Engineer: The target is a bacterial ABC transporter substrate-binding protein, possibly a single domain of it.

Target sequence: MPLDVVSFKQISRILELTDSLGLNREWVEIPLSPESPGLVRKLANGKLEIIVDADQPFDDWLGSLPKHIQLAQET

Starting minibinder, 71 residues: NELEKILKGYSEKEKKELRKNTLIFIWAYRRNRGRSSKKELRKMKESFVEENGPEAEALFKIYERRYEENQ

Here is the predicted structure of the unmutated complex.
């Protein structure tokens, strides 16, 4: 079932992951609209934007999120 | 006080978890207010209340009011 709005529980799970990676919540943004596909990118202001993928089950996407974060930070 | 009345019947573990979740919700709400549509914010708030119970909404309103008083 595609997600039409990112839920509170999904935000909480994403923040648990970013906390575990040492990322400061003040430098993370999680838009409420998923996209096809999702995206992790570094914004011009230095913040990390994490856009939930609409095309995958959330648990599968979340498992891949650390790799997407690492790639975004290398650019 | 307001917090004690809202949290009557909650264990200390439940109070800690509810406070943590409410602060995460406030974080998300403030960052997306003005960017996200009202419909999106409403759906996210509904998921927060569904996960944490109706008392969570009352707690959020108290935290929101206190933030505005400290502006």
């Amino acid at each position: 079932m595609p997600l039409d709005v990112v839920s509170f529980k999904q935000i909480s799970r994403i923040l648990e992951l970013t906390d575990s990676l040492g990322l400061n919540r003040e430098w993370v943004e999680i838009p409420l609209s998923p996209e096809s596909p999702g995206l992790v990118r570094k914004l011009a202001n230095g913040k990390l934007e994490i856009i939930v993928d609409a095309d995958q089950p959330f648990d599968d996407w979340l498992g891949s999120l650390p790799k997407h974060i690492q790639l975004a930070q290398e650019t | 006080n307001e917090l004690e009345k809202i949290l009557k019947g909650y264990s200390e573990k439940e109070k800690k978890e509810l406070r943590k979740n409410t602060l995460i919700f406030i974080w998300a709400y403030r960052r997306n207010r003005g960017r996200s549509s009202k419909k999106e914010l409403r759906k996210m708030k509904e998921s927060f209340v569904e996960e944490n119970g109706p008392e969570a909404e009352a707690l959020f309103k108290i935290y929101e009011r206190r933030y505005e008083e400290n502006q």

What is the site like?

Analyst: A target helix presents F8, I11, S12 and L15, flanked by loops carrying D4 to S7 and R25 to S33. The binder meets them with helices 2 and 3 and the connecting loop. All structures and binding effects here, however plausible, are computed rather than measured.

Engineer: Each trial edits the incumbent, the best binder so far. What does F25M/E40Q do to the starting design?

Analyst: Predicted binding is stronger, and this becomes the incumbent. On helix 2, methionine takes over the phenylalanine's contact with target F8. On helix 3, glutamine keeps the contact with target V5 and the hydrogen bond to S33, shedding a charge and the L32 contact. Either edit could account for the gain.

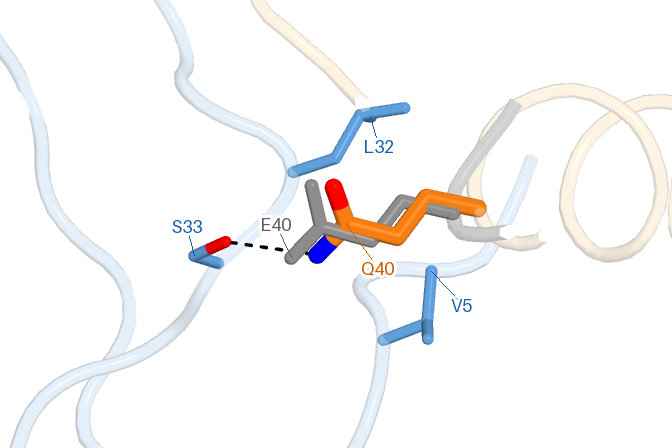
E40Q beside target V5, L32 and S33, with the old side chain gray, the new one orange and target residues blue. Only one of the repeated predictions is pictured each time, with dashes for its possible hydrogen bonds; a bond that most other predictions lack is treated as absent in the text.

Engineer: What about R35W/E51L?

Analyst: Predicted affinity falls sharply. Binder loop residue R35 had a salt bridge to target E29, and tryptophan finds no lasting contact in its place. Leucine at 51 still lies against target F8. The lost charge pair is a plausible cause, though the leucine may contribute.

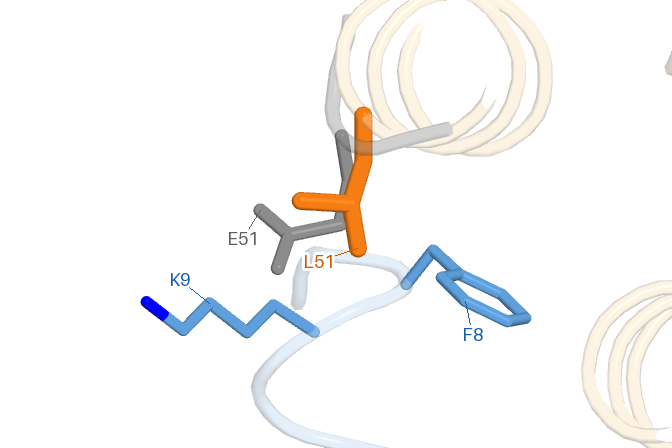
E51L with target F8 and K9.

Engineer: And R33K/M44L?

Analyst: It comes out ahead in the prediction, so both edits carry forward. Binder position 33 has no stable target contact either way. On helix 3, leucine at 44 keeps target L32 and trades I11 for F8, while binder S36 eases away from L32. The branched side chain may fit this hydrophobic patch better, but its effect is not isolated.

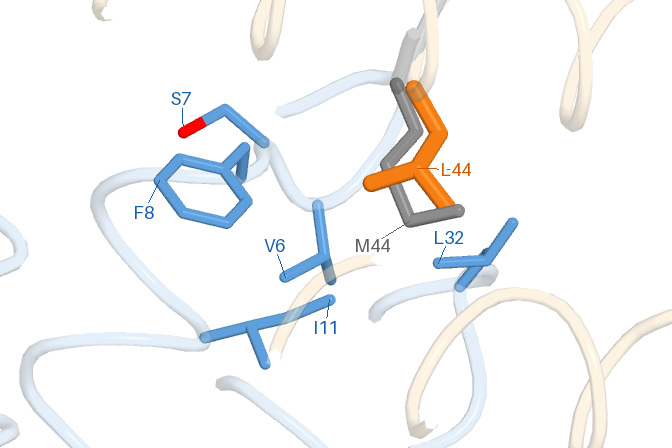
M44L among target V6, S7, F8, I11 and L32.

Engineer: How does N32F/N52F fare?

Analyst: It is predicted to be very harmful. Binder N32 hydrogen-bonded to the backbone of target I30 and L32, while N52 only grazed target F8. Neither phenylalanine can be placed reliably, so any explanation is tentative, but a phenyl ring cannot replace an amide's hydrogen bonds.

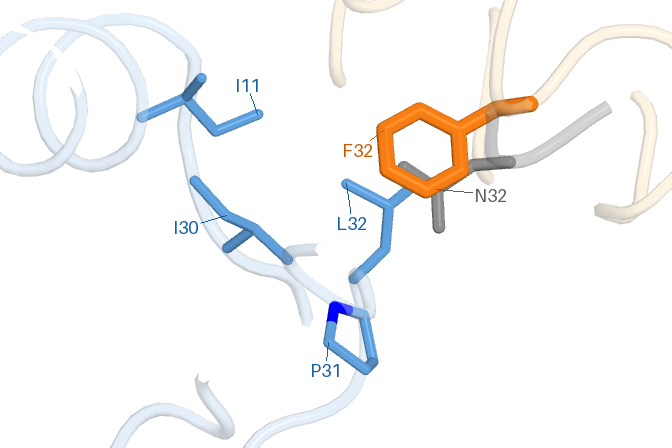
N32F with target I11, I30, P31 and L32.

Engineer: What happens with S36H/L41V?

Analyst: Predicted binding is much weaker. Both original residues only brushed target L32. Valine still does, and the loop histidine makes no persistent contact. These small changes don't explain the loss.

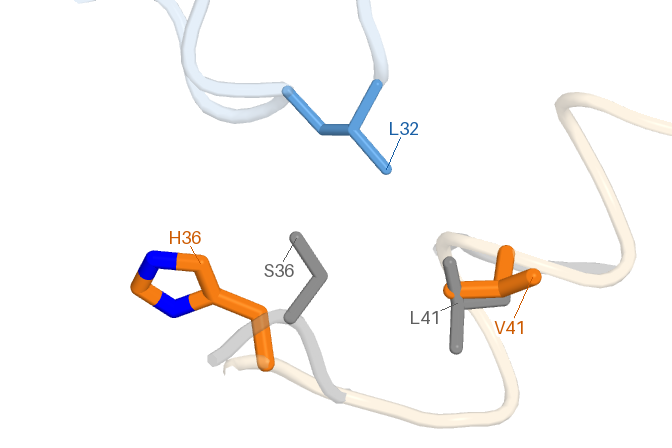
S36H/L41V near target L32.

Engineer: And L41Q/N52L?

Analyst: The pair is predicted to be harmless, but without a gain the incumbent stays. Glutamine at 41 leaves the target, leucine at 52 settles against target F8, and binder Q40 reaches target L32. Extra hydrophobic contact does not automatically improve a design.

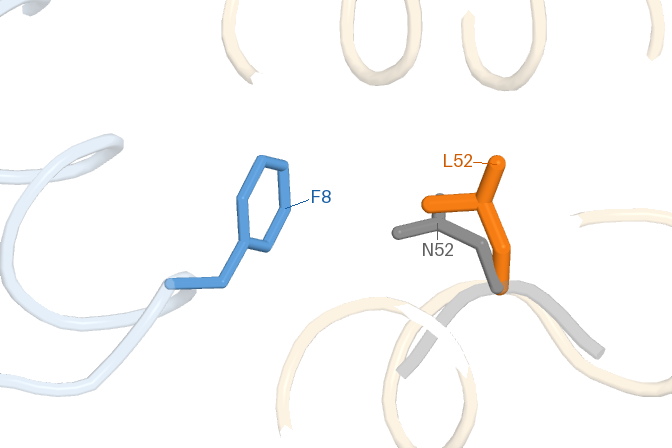
N52L beside target F8.

Engineer: What does K33S/Q40E do?

Analyst: Predicted affinity falls. Binder position 33 still has no steady partner. The restored glutamate at 40 touches target V5 and L32 but lacks glutamine's hydrogen bond to target S33. Together with the first trial, this suggests a preference for the neutral amide, although glutamate did make that bond in the starting design.

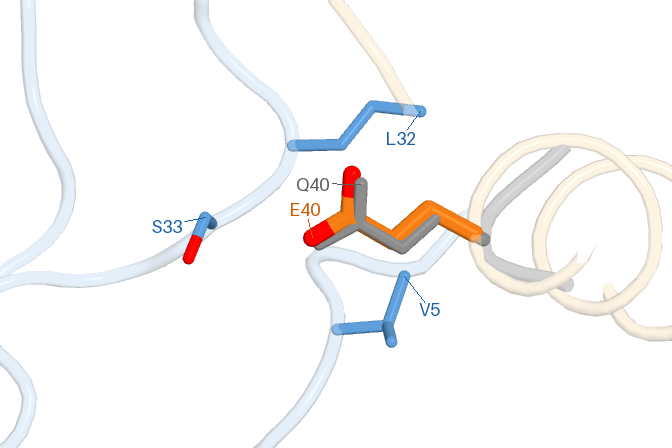
Q40E with target V5, L32 and S33.

Engineer: How about N21Y/E51H?

Analyst: It comes out behind in the prediction. Tyrosine on helix 2 touches target F8 as asparagine did, and histidine on helix 3 retains target F8 and K9. The contacts give no clear reason, though removing a negative charge near K9 may play a part.

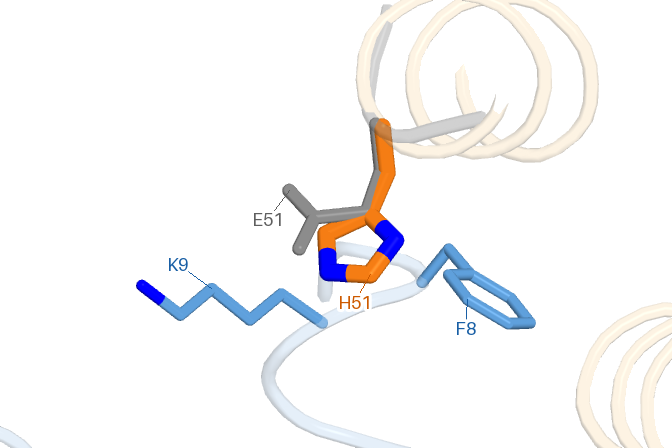
E51H beside target F8 and K9.

Engineer: What comes of R31G/R35K?

Analyst: Predicted binding is about unchanged, and neither edit is kept. Glycine on helix 2 gives up arginine's salt bridge to target E26 and its hydrogen bond to the V28 backbone, and binder I24 loses target S12. Lysine at 35 preserves the salt bridge to target E29. Binder R31 seems more dispensable than its contacts suggest, unless the lysine compensates.

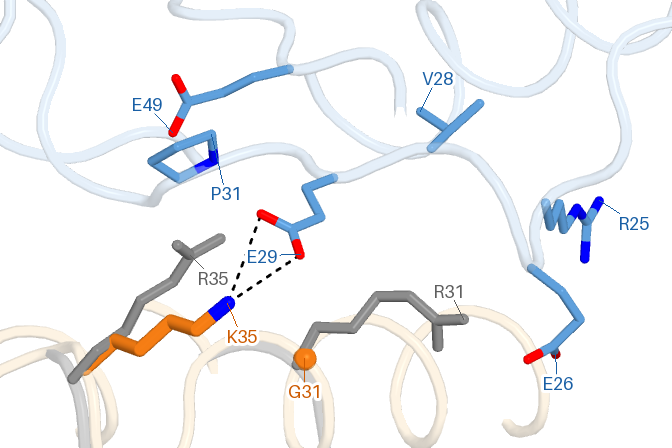
R31G/R35K with target R25, E26, V28, E29, P31 and E49.

Engineer: And M25K/R30K?

Analyst: Predicted affinity drops steeply. Lysine at 25 still reaches target F8, binder position 30 has no stable contact before or after, and binder E51 loses target K9. The likelier problem is a charge where methionine offered the aromatic ring a nonpolar surface.

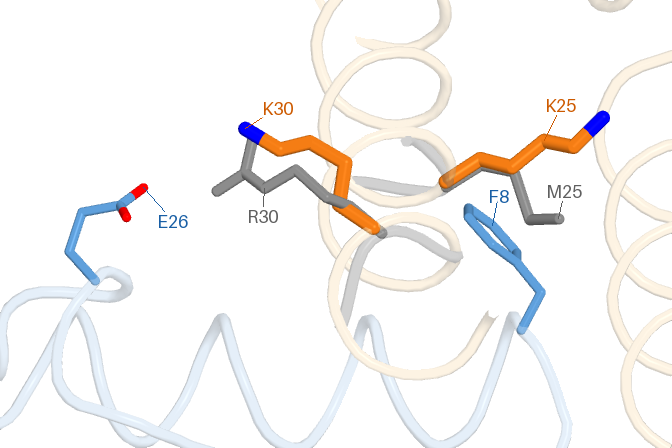
M25K/R30K with target F8 and E26.

Engineer: Where does R31H/F48Y land?

Analyst: About level in the prediction, so the incumbent holds. Histidine replaces arginine's salt bridge and backbone bond with hydrogen bonds to target E26 and E29. Tyrosine at 48 keeps an aromatic ring against target F8, while binder I24 loses target L15. Both replacements appear to offer similar enough chemistry.

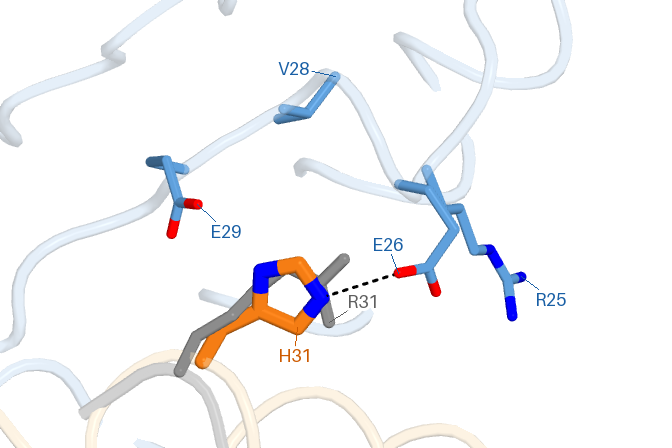
R31H beside target R25, E26, V28 and E29.

Engineer: What about L41M/E51R?

Analyst: Predicted binding is weaker. Methionine at 41 skims target L32, just as leucine did. Arginine at 51 stays against target F8 and K9 but brings a positive charge close to that lysine, so repulsion is a reasonable inference.

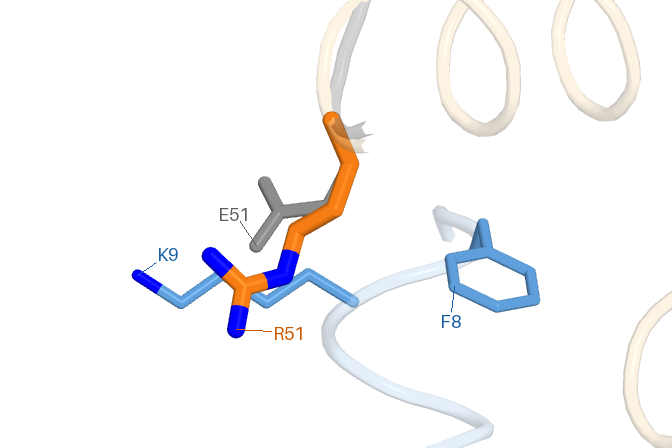
E51R with target F8 and K9.

Engineer: And Q40M/S47F?

Analyst: It comes out far behind in the prediction. Methionine touches target V5, L32 and S33 but loses the hydrogen bond to S33. Phenylalanine on helix 3 stays beside target S7 without serine's bond to the F8 backbone. Binder K43 also loses its salt bridge to target D4, and binder I24 loses target L15. New backbone bonds, from binder R31 to target E26 and binder E51 to target K9, apparently cannot compensate.

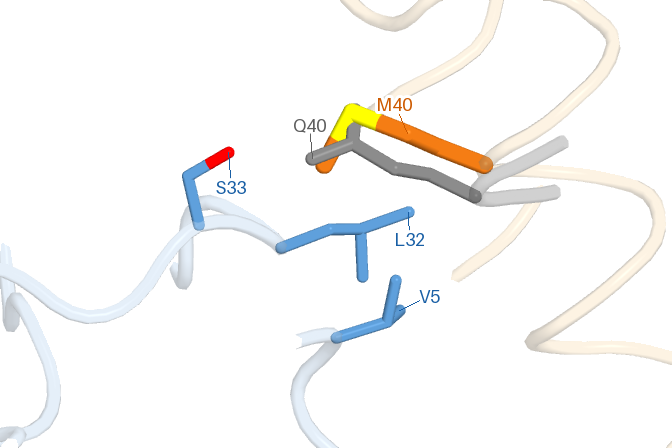
Q40M beside target V5, L32 and S33.

Engineer: How does I24V/F48H do?

Analyst: It is predicted to be harmful. The shorter valine on helix 2 keeps target F8 and S12 but no longer reaches L15. Histidine at 48 still meets target F8, with a smaller, more polar ring. This trial alone cannot separate the two effects.

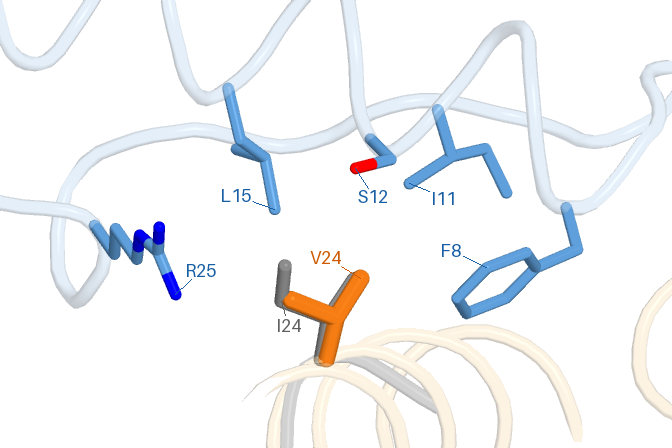
I24V among target F8, I11, S12, L15 and R25.

Engineer: What does R31Q/E51Q give?

Analyst: Predicted affinity holds about steady, and the incumbent remains. Glutamine at 31 exchanges the salt bridge with target E26 for contact with E29, and bonds to the backbone of V28 and I30. Glutamine at 51 keeps target F8 but lets go of K9. Binder R35 gains target P31, and binder I24 loses target S12. Neither removed charge looks essential.

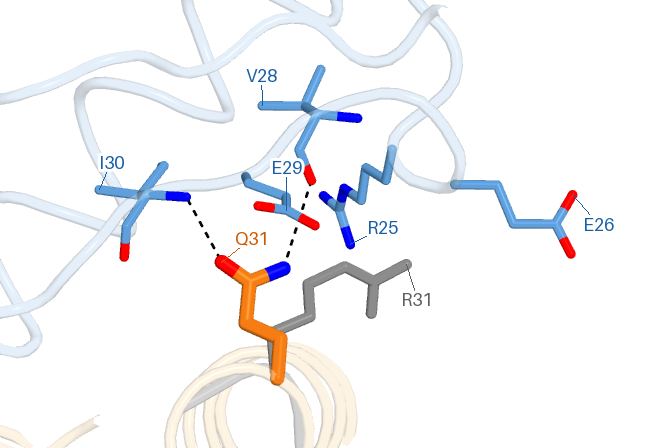
R31Q with target R25, E26, V28, E29 and I30.

Engineer: And I24T/I26L?

Analyst: It is predicted to be helpful and becomes the incumbent. Threonine at 24 touches target F8 and S12 and loses L15, while binder position 26 has no steady contact in either form. The contacts don't explain the gain. Since valine had the same partners as threonine, the earlier setback may owe more to F48H than to losing L15.

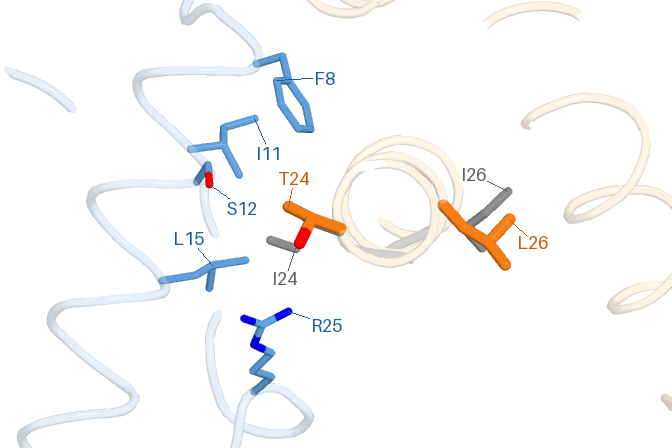
I24T/I26L with target F8, I11, S12, L15 and R25.

Engineer: What happens with K43Q/N52F?

Analyst: Predicted affinity falls. On helix 3, glutamine at 43 keeps target V5 but loses the salt bridge to D4. Phenylalanine at 52 rests against target F8, while binder E51 loses target F8 and K9. Either the missing charge pair or the bulky ring displacing its neighbor could be responsible.

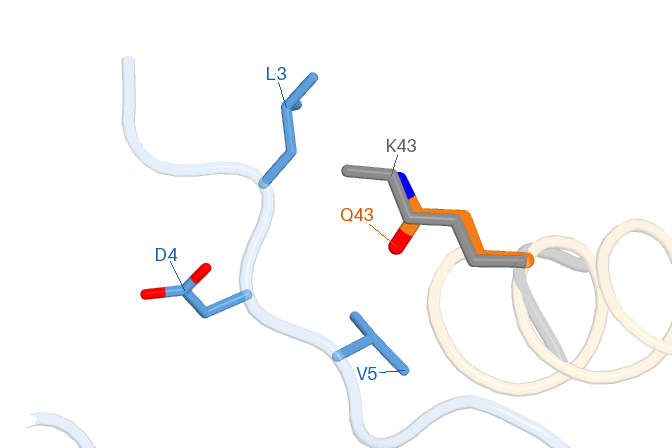
K43Q beside target L3, D4 and V5.

Engineer: How about M25I/R31L?

Analyst: Predicted binding is far weaker. Isoleucine still touches target F8. In this incumbent, binder R31 forms salt bridges with target E26 and E29 and bonds to the backbone of E26 and V28, whereas leucine merely lies against E29 and I30. Binder W27 loses its bond to the target R25 backbone and its contact with V28, and binder L44 loses target F8. Either edit could have unsettled those neighbors.

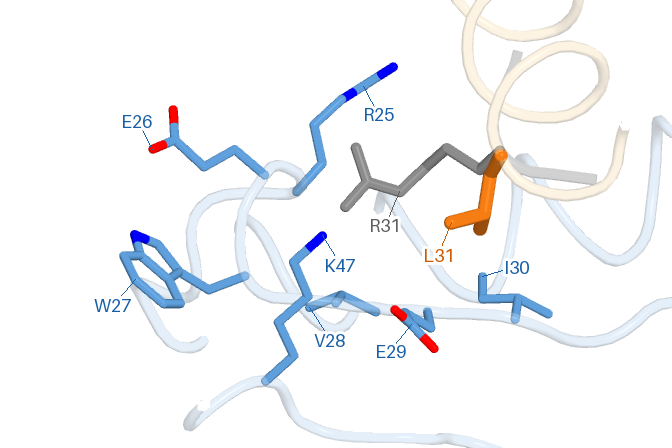
R31L with target residues R25 through I30 and K47.

Engineer: And M25I/Q40A?

Analyst: It is predicted to be strongly harmful. Isoleucine again meets target F8. Alanine keeps target V5 but loses L32 and the hydrogen bond to S33. Binder L44 gains target S7, and binder E51 loses target K9. Both trials with M25I fare badly, hinting that branching near the backbone fits poorly there, though the edit never appears alone.

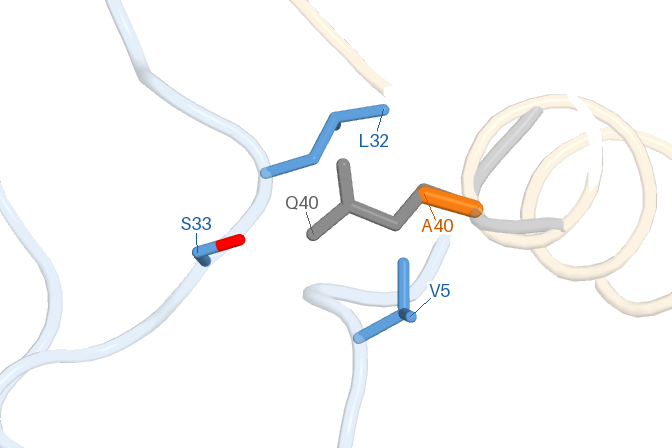
Q40A beside target V5, L32 and S33.

Engineer: Which design is best overall?

Analyst: The one carrying I24T/F25M/I26L/R33K/E40Q/M44L. Its predicted binding is much stronger than the starting design's, and its interface is modelled with confidence.

Final sequence: NELEKILKGYSEKEKKELRKNTLTMLWAYRRNKGRSSKKQLRKLKESFVEENGPEAEALFKIYERRYEENQ

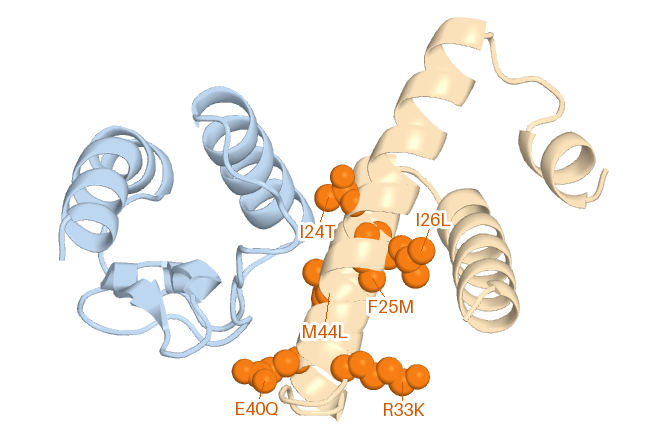
The final complex, with the target pale blue, the binder pale orange and side chains that differ from the start as orange spheres.

Engineer: What does this target want from a binder?

Analyst: The predictions favor a largely nonpolar cradle around target F8, formed by binder M25, L44 and F48 together with the more polar N21, T24 and E51. They lean toward flexible methionine at 25, leucine at 44, and phenylalanine or tyrosine at 48. Binder W27 covers target L15, R25, V28 and I30, and binder A28 meets target I11, though neither position is tested by an edit.

Around that core, they favor polar partners for the target's loops and exposed backbone. Binder N32 and S47 bond to the backbone of target I30 and F8, and a neutral glutamine at 40 bonds to target S33. Positive side chains at binder 35 and 43 pair with target E29 and D4. Binder position 31 appears forgiving, accepting glycine, histidine or glutamine, and 51 accepts glutamate or glutamine.

They disfavor lysine or isoleucine at binder 25, a positive charge beside target K9, and large aromatic rings in place of the polar contacts at binder 32, 35 and 47. Because the edits come in pairs, each preference at a single position remains an inference.